The binder covers a surface of a PqqD family protein from Thermococcus where helices meet a short stretch of strand. The helices present hydrophobic side chains interspersed with acidic ones, while the strand offers backbone groups for hydrogen bonding. The binder is a nanobody, and both chains are numbered sequentially, not by an antibody scheme.

Target sequence: MEESLLFSPFYKPKIKPLHIISYSDYALCYDYSTGRIFTVNKMGELVLKYSNGSLTIKEIANYVKKDIDEEIDIEIITKDILEFIKHLSKLGLLQNDKEACE

Starting nanobody: QVQLVETGGGLVQAGGSLRLSCAASGNKFSIIIMGWYRQAPGKQRELVAAIRSSGSTNYADSVQGRFTISRDNAKNAVYLQMNSLTPEDTAVYFCNAKLRNFFPDENYYDYWGQGTQVTVSS

Computed backbone of the complex, before any changes:
């Protein structure tokens, strides 16, 4: 899938099923499909939580900003979240990949 | 790959002024904090000044009122105006950038410039 879809204001990322164990400063994530374990910080955990297929990057950014209660420029965090989603796509963690090429 | 390029160092007489500049390139994540650290011979590297993307600043006590940090978010550049310099300000000055991070080791990625020498003569 072309990464150009990740630049659309209408794109709604969906993370594939993960087992997530939350700690105070980070979360441990288990990818059922590969058996891999990785960690994210609290901001990364929030992005994973909100990447449920129903929210745009901008909407995710608004929720993350509200939950962190940090004086974060919304334009800046939106760009950073998009970049994080691109990284997750390269790791195969997004559910939007097609099972078959047509 | 993030690169930080410092300019503006040199030799200046006590009481003089100098302006340091640093530009970052190659970052994919936003630069949340930019700053200047310095290291004099035989001493530990110490914070001089830092500035957040919001414009909020933090200064070491030893430079408060004499140094001014500023930043251009569009250029990913940070500047340090150094006034009323004394020989105690002689050091290698390092640009630092802290980027947004979503992974656990730090909330930020830390990047450093190569350093620029500032020498203040009596």
């Amino acid at each position: 899938m072309e990464e150009s879809l990740l630049f659309s204001p209408f794109y709604k990322p969906k993370i594939k099923p993960l087992h997530i164990i939350s700690y105070s400063d980070y979360a441990l994530c288990y990818d059922y499909s590969t058996g891999r374990i990785f960690t994210v910080n609290k901001m990364g955990e929030l992005v994973l939580k909100y990447s449920n297929g129903s929210l745009t990057i901008k909407e995710i950014a608004n929720y993350v900003k509200k939950d962190i209660d940090e004086e974060i420029d919304i334009e800046i965090i939106t760009k950073d979240i998009l970049e994080f989603i691109k990284h997750l796509s390269k790791l195969g963690l997004l559910q939007n990949d097609k099972e078959a090429c047509e | 790959q993030v690169q930080l390029v410092e300019t503006g160092g040199g030799l200046v007489q006590a009481g003089g002024s100098l302006r340091l500049s640093c530009a970052a390139s190659g970052n994919k994540f936003s630069i949340i904090i930019m700053g200047w650290y310095r290291q004099a011979p035989g001493k530990q590297r110490e914070l001089v000044a830092a500035i957040r993307s919001s414009g909020s600043t933090n200064y070491a006590d030893s430079v408060q009122g004499r140094f001014t940090i500023s930043r251009d978010n569009a250029k990913n550049a940070v500047y340090l105006q150094m006034n009323s310099l004394t020989p105690e300000d002689t050091a290698v000055y390092f640009c630092n950038a802290k980027l947004r991070n979503f992974f656990p080791d730090e909330n930020y990625y830390d990047y450093w410039g190569q350093g620029t020498q500032v020498t203040v003569s009596s």

All structures and effects described here are computed from a structural model, and none has been verified by measurement.

At the outset, the binder's CDR1 loop lies against the helix bearing target D80, E83 and F84. Its CDR3 loop, from R100 to P104, reaches from that helix to the strand formed by target T39, V40 and N41. Each mutant is made from, and compared with, the best design so far, called the incumbent.

S30I+F103S is predicted to be a large loss for binding. In the incumbent, S30 of CDR1 hydrogen-bonds to target D80 through both backbone and side chain, and F103 of CDR3 rests against target V40, F84 and H87. The mutant has no reliable bound structure. Isoleucine lacks the hydroxyl and serine lacks the ring, so either substitution could be responsible.

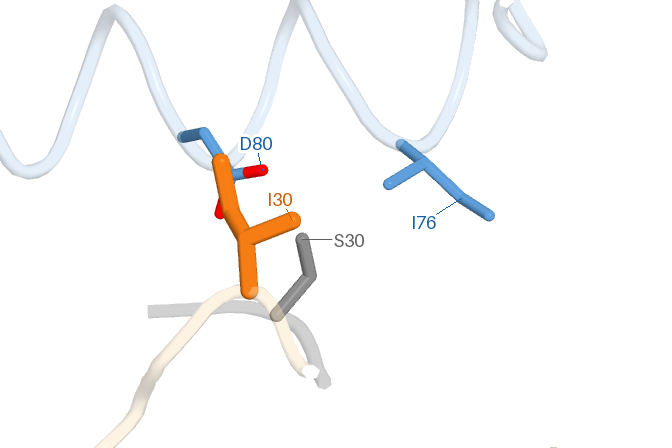
S30I overlaid on the earlier design's pose, with the old side chain in gray, the new one in orange and target I76 and D80 in blue. Dashes in these pictures mark polar contacts in a single prediction; the discussion ignores those that don't recur across predictions.

The complex between the target and the F29L+F102Y mutant is expected to hold together far less tightly than the incumbent's. F29 of CDR1 ordinarily covers target D80, E83 and F84, while F102 of CDR3 sits among target M43, G44, V47, D80, I81 and F84. The model cannot place the mutant with confidence. Leucine gives up a flat face and tyrosine brings a hydroxyl into largely nonpolar surroundings, but their effects cannot be separated.

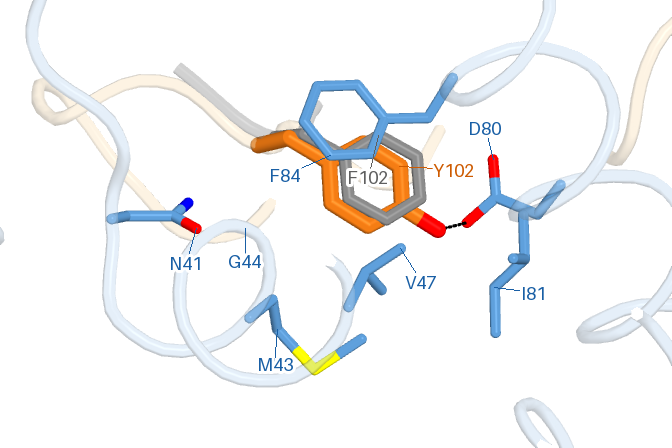
F102Y beside target N41, M43, G44, V47, D80, I81 and F84.

Owing to N101F, the modelled complex weakens sharply. N101 of CDR3 makes a backbone hydrogen bond with target N41, and no dependable pose remains after the substitution. That contact alone does not explain the result; a bulky ring may disturb the shape of the loop between binder R100 and F102.

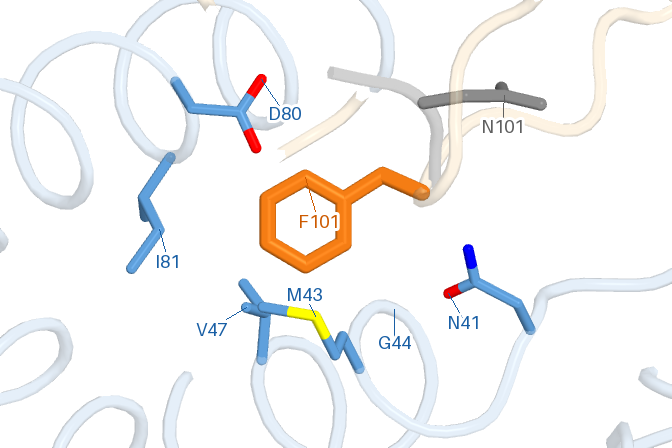
N101F with target N41, M43, G44, V47, D80 and I81.

With S56R+D105P, predicted binding improves. Neither S56 in CDR2 nor D105 in CDR3 has a steady partner beforehand. R56 now forms a salt bridge with target E71, whereas P105 makes no lasting contact. Nearby, binder P104 gains packing against target Y26, and binder E106 gains a backbone hydrogen bond with target N41.

Both substitutions make the binder more positive opposite an acidic surface, and proline may also steady CDR3, so neither can take sole credit. The pair is carried forward as the new incumbent.

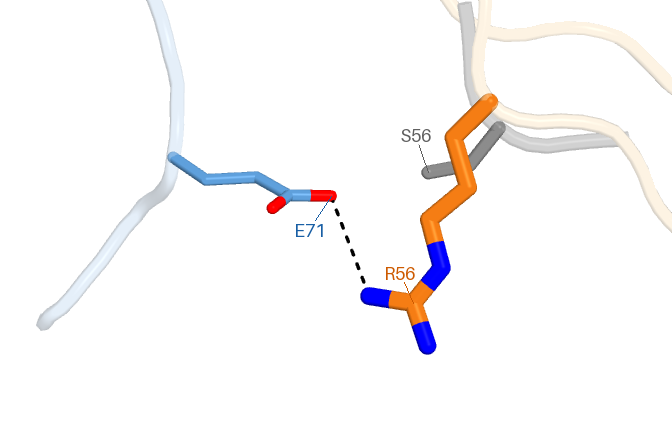
S56R and target E71.

Applied to this binder, F103L is predicted to be highly detrimental to binding. The leucine in CDR3 keeps contact with target V40 and adds a backbone hydrogen bond with target N41, but loses target F84 and H87. Binder R100 picks up target I77, while binder P104 leaves target Y26. Hydrophobicity alone seems insufficient here, probably because it takes a ring to reach the aromatic residues on the helix.

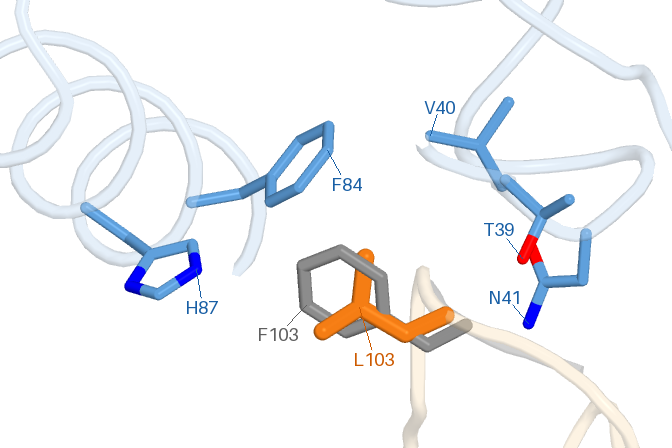
F103L among target T39, V40, N41, F84 and H87.

The computed consequence of I32P+P104S is weakened binding. I32 of CDR1 grazes target E70, I72, I76 and D80, and proline retains only a faint contact with D80. In CDR3, P104 lies against target Y26, T39 and V40, whereas serine only brushes T39, V40 and N41. Both positions give up nonpolar contact and change their backbone freedom, so this mutant alone cannot apportion the loss.

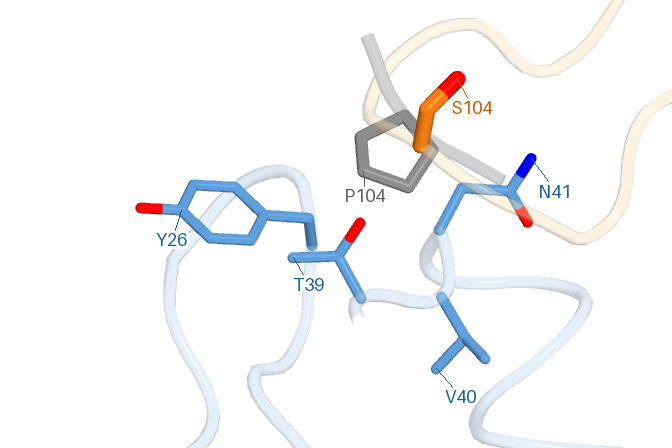
P104S next to target Y26, T39, V40 and N41.

R100K+N107F, both in CDR3, is a large predicted loss for binding. In the incumbent, R100 leans on target M43 and forms salt bridges with target E70 and D80, while N107 has only a glancing contact with target N41. The mutant's position on the target is uncertain. Lysine keeps the charge but lacks the broad guanidinium group suited to bridging carboxylates, although the added ring at 107 could also be at fault.

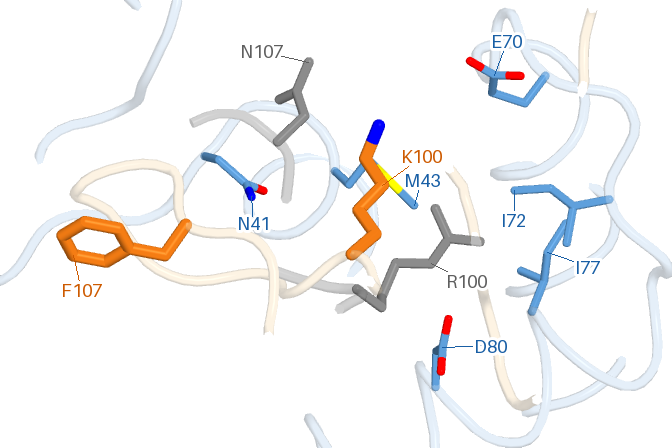
R100K+N107F with target N41, M43, E70, I72, I77 and D80.

The F102M mutant is predicted to bind far less tightly than the incumbent. Methionine preserves the backbone-to-backbone hydrogen bond with target N41 and most of the packing, losing only target V47, and binder K28 gains contact with target E83. The change in contacts is modest for so large an effect. A flexible chain presumably fills this pocket less well than a rigid ring.

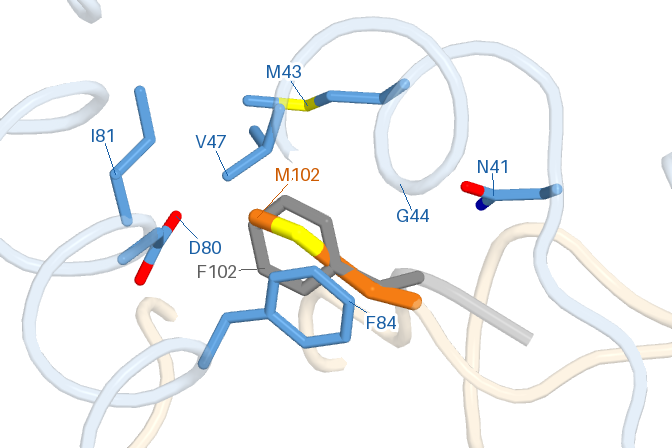
F102M among target N41, M43, G44, V47, D80, I81 and F84.

As a result of F29P, the computed complex weakens greatly. The CDR1 phenylalanine that covers target D80, E83 and F84 is gone, and no trustworthy pose emerges. Proline offers much less surface and restricts the backbone beside binder S30, either of which could loosen the loop's hold on the helix.

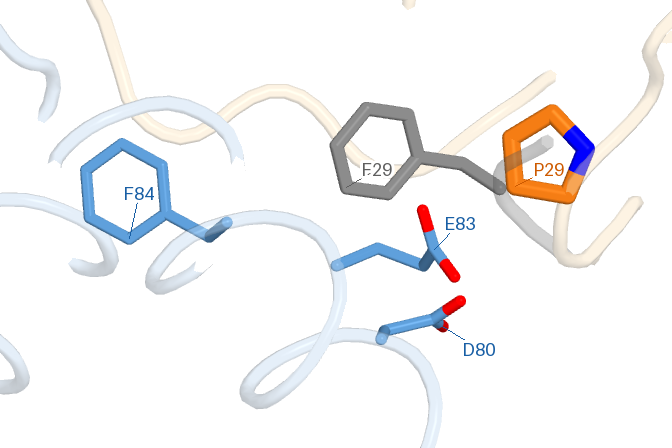
F29P overlaid on the earlier design's pose, with target D80, E83 and F84.

With S30P, modelled binding falls steeply, and the model settles on no clear arrangement. Proline has neither a hydroxyl nor a backbone NH, so it cannot donate the hydrogen bonds that this CDR1 serine makes to target D80. The earlier mutant containing S30I also lacks the hydroxyl, consistent with a preference for a small polar residue here.

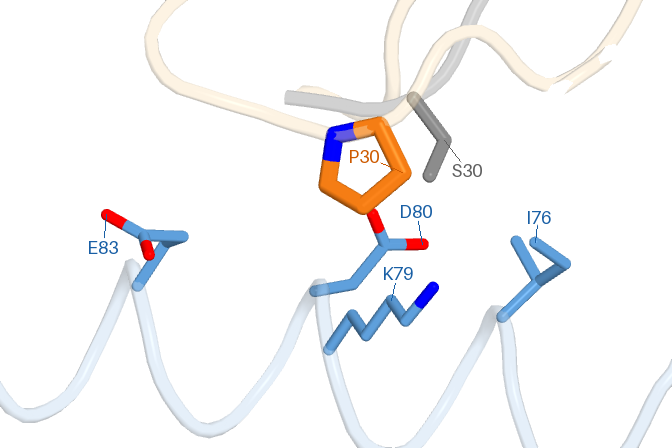
S30P near target I76, K79, D80 and E83.

On its own, P104S is predicted to be beneficial for binding. The serine gives up proline's packing on target Y26, T39 and V40 and only skims the strand, but its neighbor shifts: binder F103 leaves target V40, reaches target L88 and forms a backbone hydrogen bond with target T39. Binder K28 also meets target E83. A freer CDR3 backbone may let the F103 ring seat better.

P104S joins S56R+D105P in the incumbent. Since I32P+P104S fares worse on the same background, that earlier loss points to I32P.

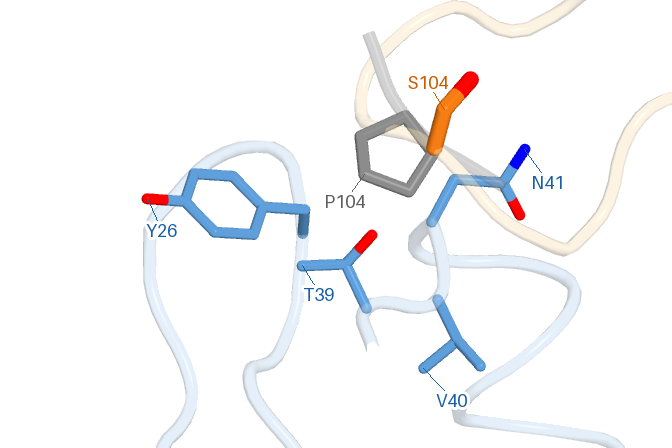
P104S alongside target Y26, T39, V40 and N41.

The predicted consequence of F102M in this new incumbent is greatly weakened binding. Methionine touches the same target residues as phenylalanine, namely M43, G44, D80, I81 and F84, and keeps the backbone bond with target N41. Binder S54 even gains contact with target E71. The contacts do not explain the loss, which suggests that closeness of fit matters more than which residues are touched.

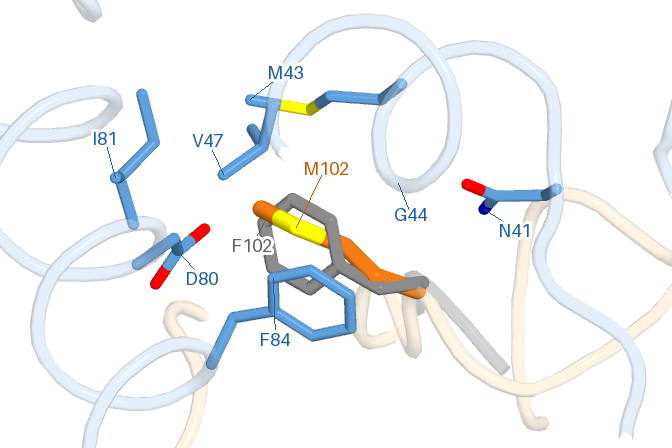
F102M with target N41, M43, G44, V47, D80, I81 and F84.

F102I is expected to be a severe loss for binding. No confident placement is found once isoleucine replaces the CDR3 ring between target M43, G44, I81 and F84. Isoleucine is hydrophobic, but it is shorter and branches close to the backbone, so it probably cannot reproduce the flat shape that fits there.

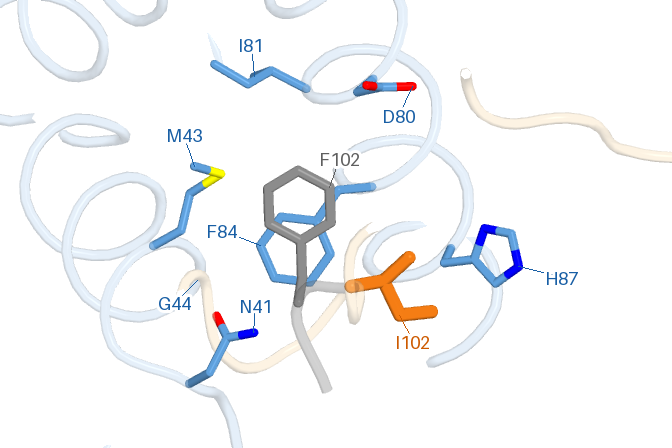
F102I overlaid on the earlier design's pose, with target N41, M43, G44, D80, I81, F84 and H87.

The complex between the target and the K28H+F102L mutant is modelled as much less tight than the incumbent's, and its geometry is unresolved. K28 of CDR1 lies against target E83 but also near the like charge of target K90, so a mostly neutral histidine could remove both an attraction and a repulsion. Leucine again removes the ring at 102. The pair does not reveal what K28H does alone.

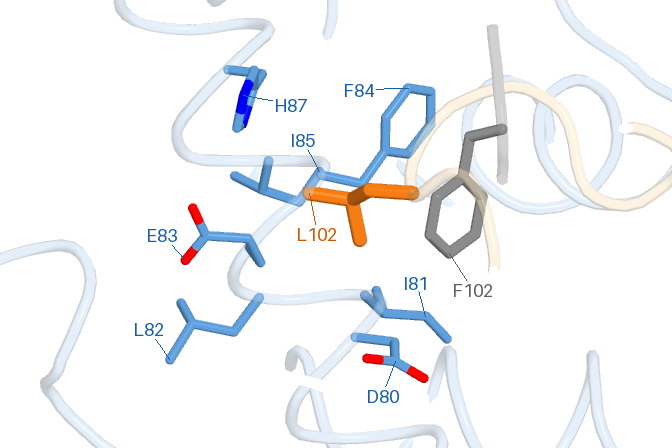
F102L overlaid on the earlier design's pose, with target D80, I81, E83, F84 and H87.

After S53L, the complex is predicted to stay about as strong as before. S53 of CDR2 scarcely reaches target I76, and leucine packs against it. The nonpolar pairing is chemically reasonable, but may be too exposed to contribute much. The incumbent keeps its serine.

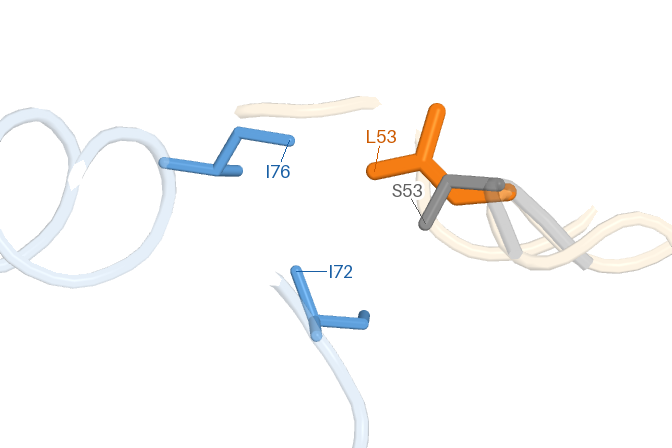
S53L beside target I72 and I76.

With F102L alone, computed binding weakens drastically. Leucine retains the backbone bond with target N41 and touches target M43, G44 and F84, but no longer reaches target D80 or I81. Binder R100 loses its packing on D80, and binder E106 loses its hydrogen bond to N41, although binder S104 gains one. The smaller side chain appears to underfill the pocket and unsettle the loop, which could by itself account for the result with K28H+F102L.

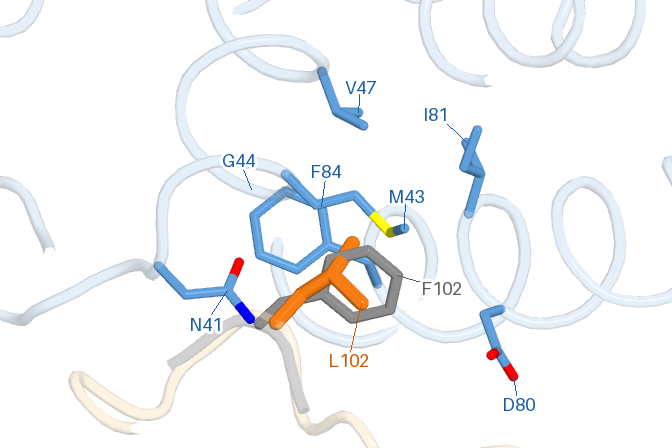
F102L among target N41, M43, G44, V47, D80, I81 and F84.

In this binder, Y108I is predicted to be detrimental to binding. Y108 of CDR3 lightly touches target E70, and isoleucine has no steady partner. Binder F103 regains target V40 and binder S104 adds a backbone hydrogen bond with target N41, yet these do not compensate. The contacts explain little; tyrosine may help support the loop's shape.

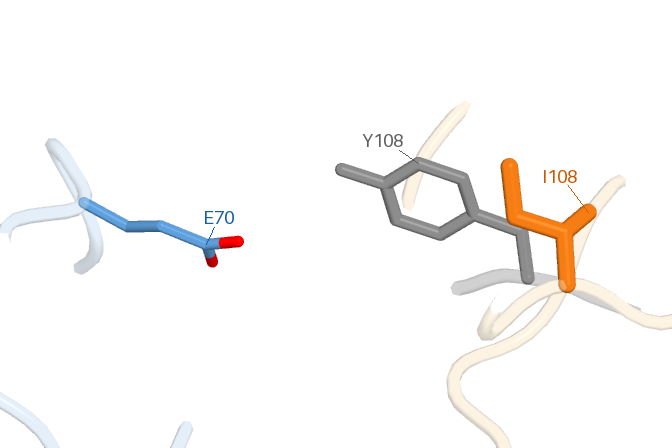
Y108I and target E70.

The best design overall is therefore the incumbent carrying S56R+P104S+D105P, which is predicted to bind far better than the starting nanobody.

Final nanobody: QVQLVETGGGLVQAGGSLRLSCAASGNKFSIIIMGWYRQAPGKQRELVAAIRSSGRTNYADSVQGRFTISRDNAKNAVYLQMNSLTPEDTAVYFCNAKLRNFFSPENYYDYWGQGTQVTVSS

Its interface is modelled with confidence. Binder F103 now packs against target F84, H87, L88 and L91, binder P105 meets target Y26, and binder R52 pairs with target E70. The salt bridge from binder R56 to target E71 is not among its steady contacts.

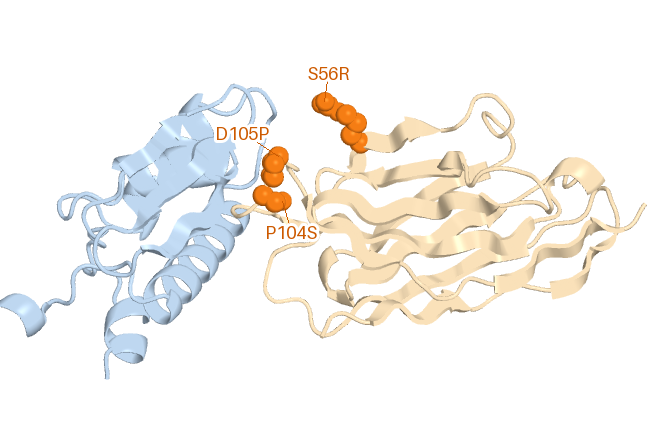
The whole final complex, with the target in pale blue, the binder in pale orange and the side chains that differ from the start as orange spheres.

For this target, the predictions favor phenylalanine at binder position 102, in the pocket lined by target M43, G44, I81 and F84, and another at 103, against target F84 and H87. They favor keeping binder F29 over the same helix, with the hydroxyl of S30 and probably the guanidinium of R100 directed at target D80. Along target T39 to N41 they favor backbone hydrogen bonds from CDR3, with asparagine kept at 101 and serine at 104, accompanied by the pairing of R56 and P105.

They disfavor aliphatic replacements for the rings at binder positions 102, 103 and 108, a bulky ring at 101, and proline at 29, 30 or, by inference, 32. An added hydrophobic contact with target I76 brings no clear predicted benefit.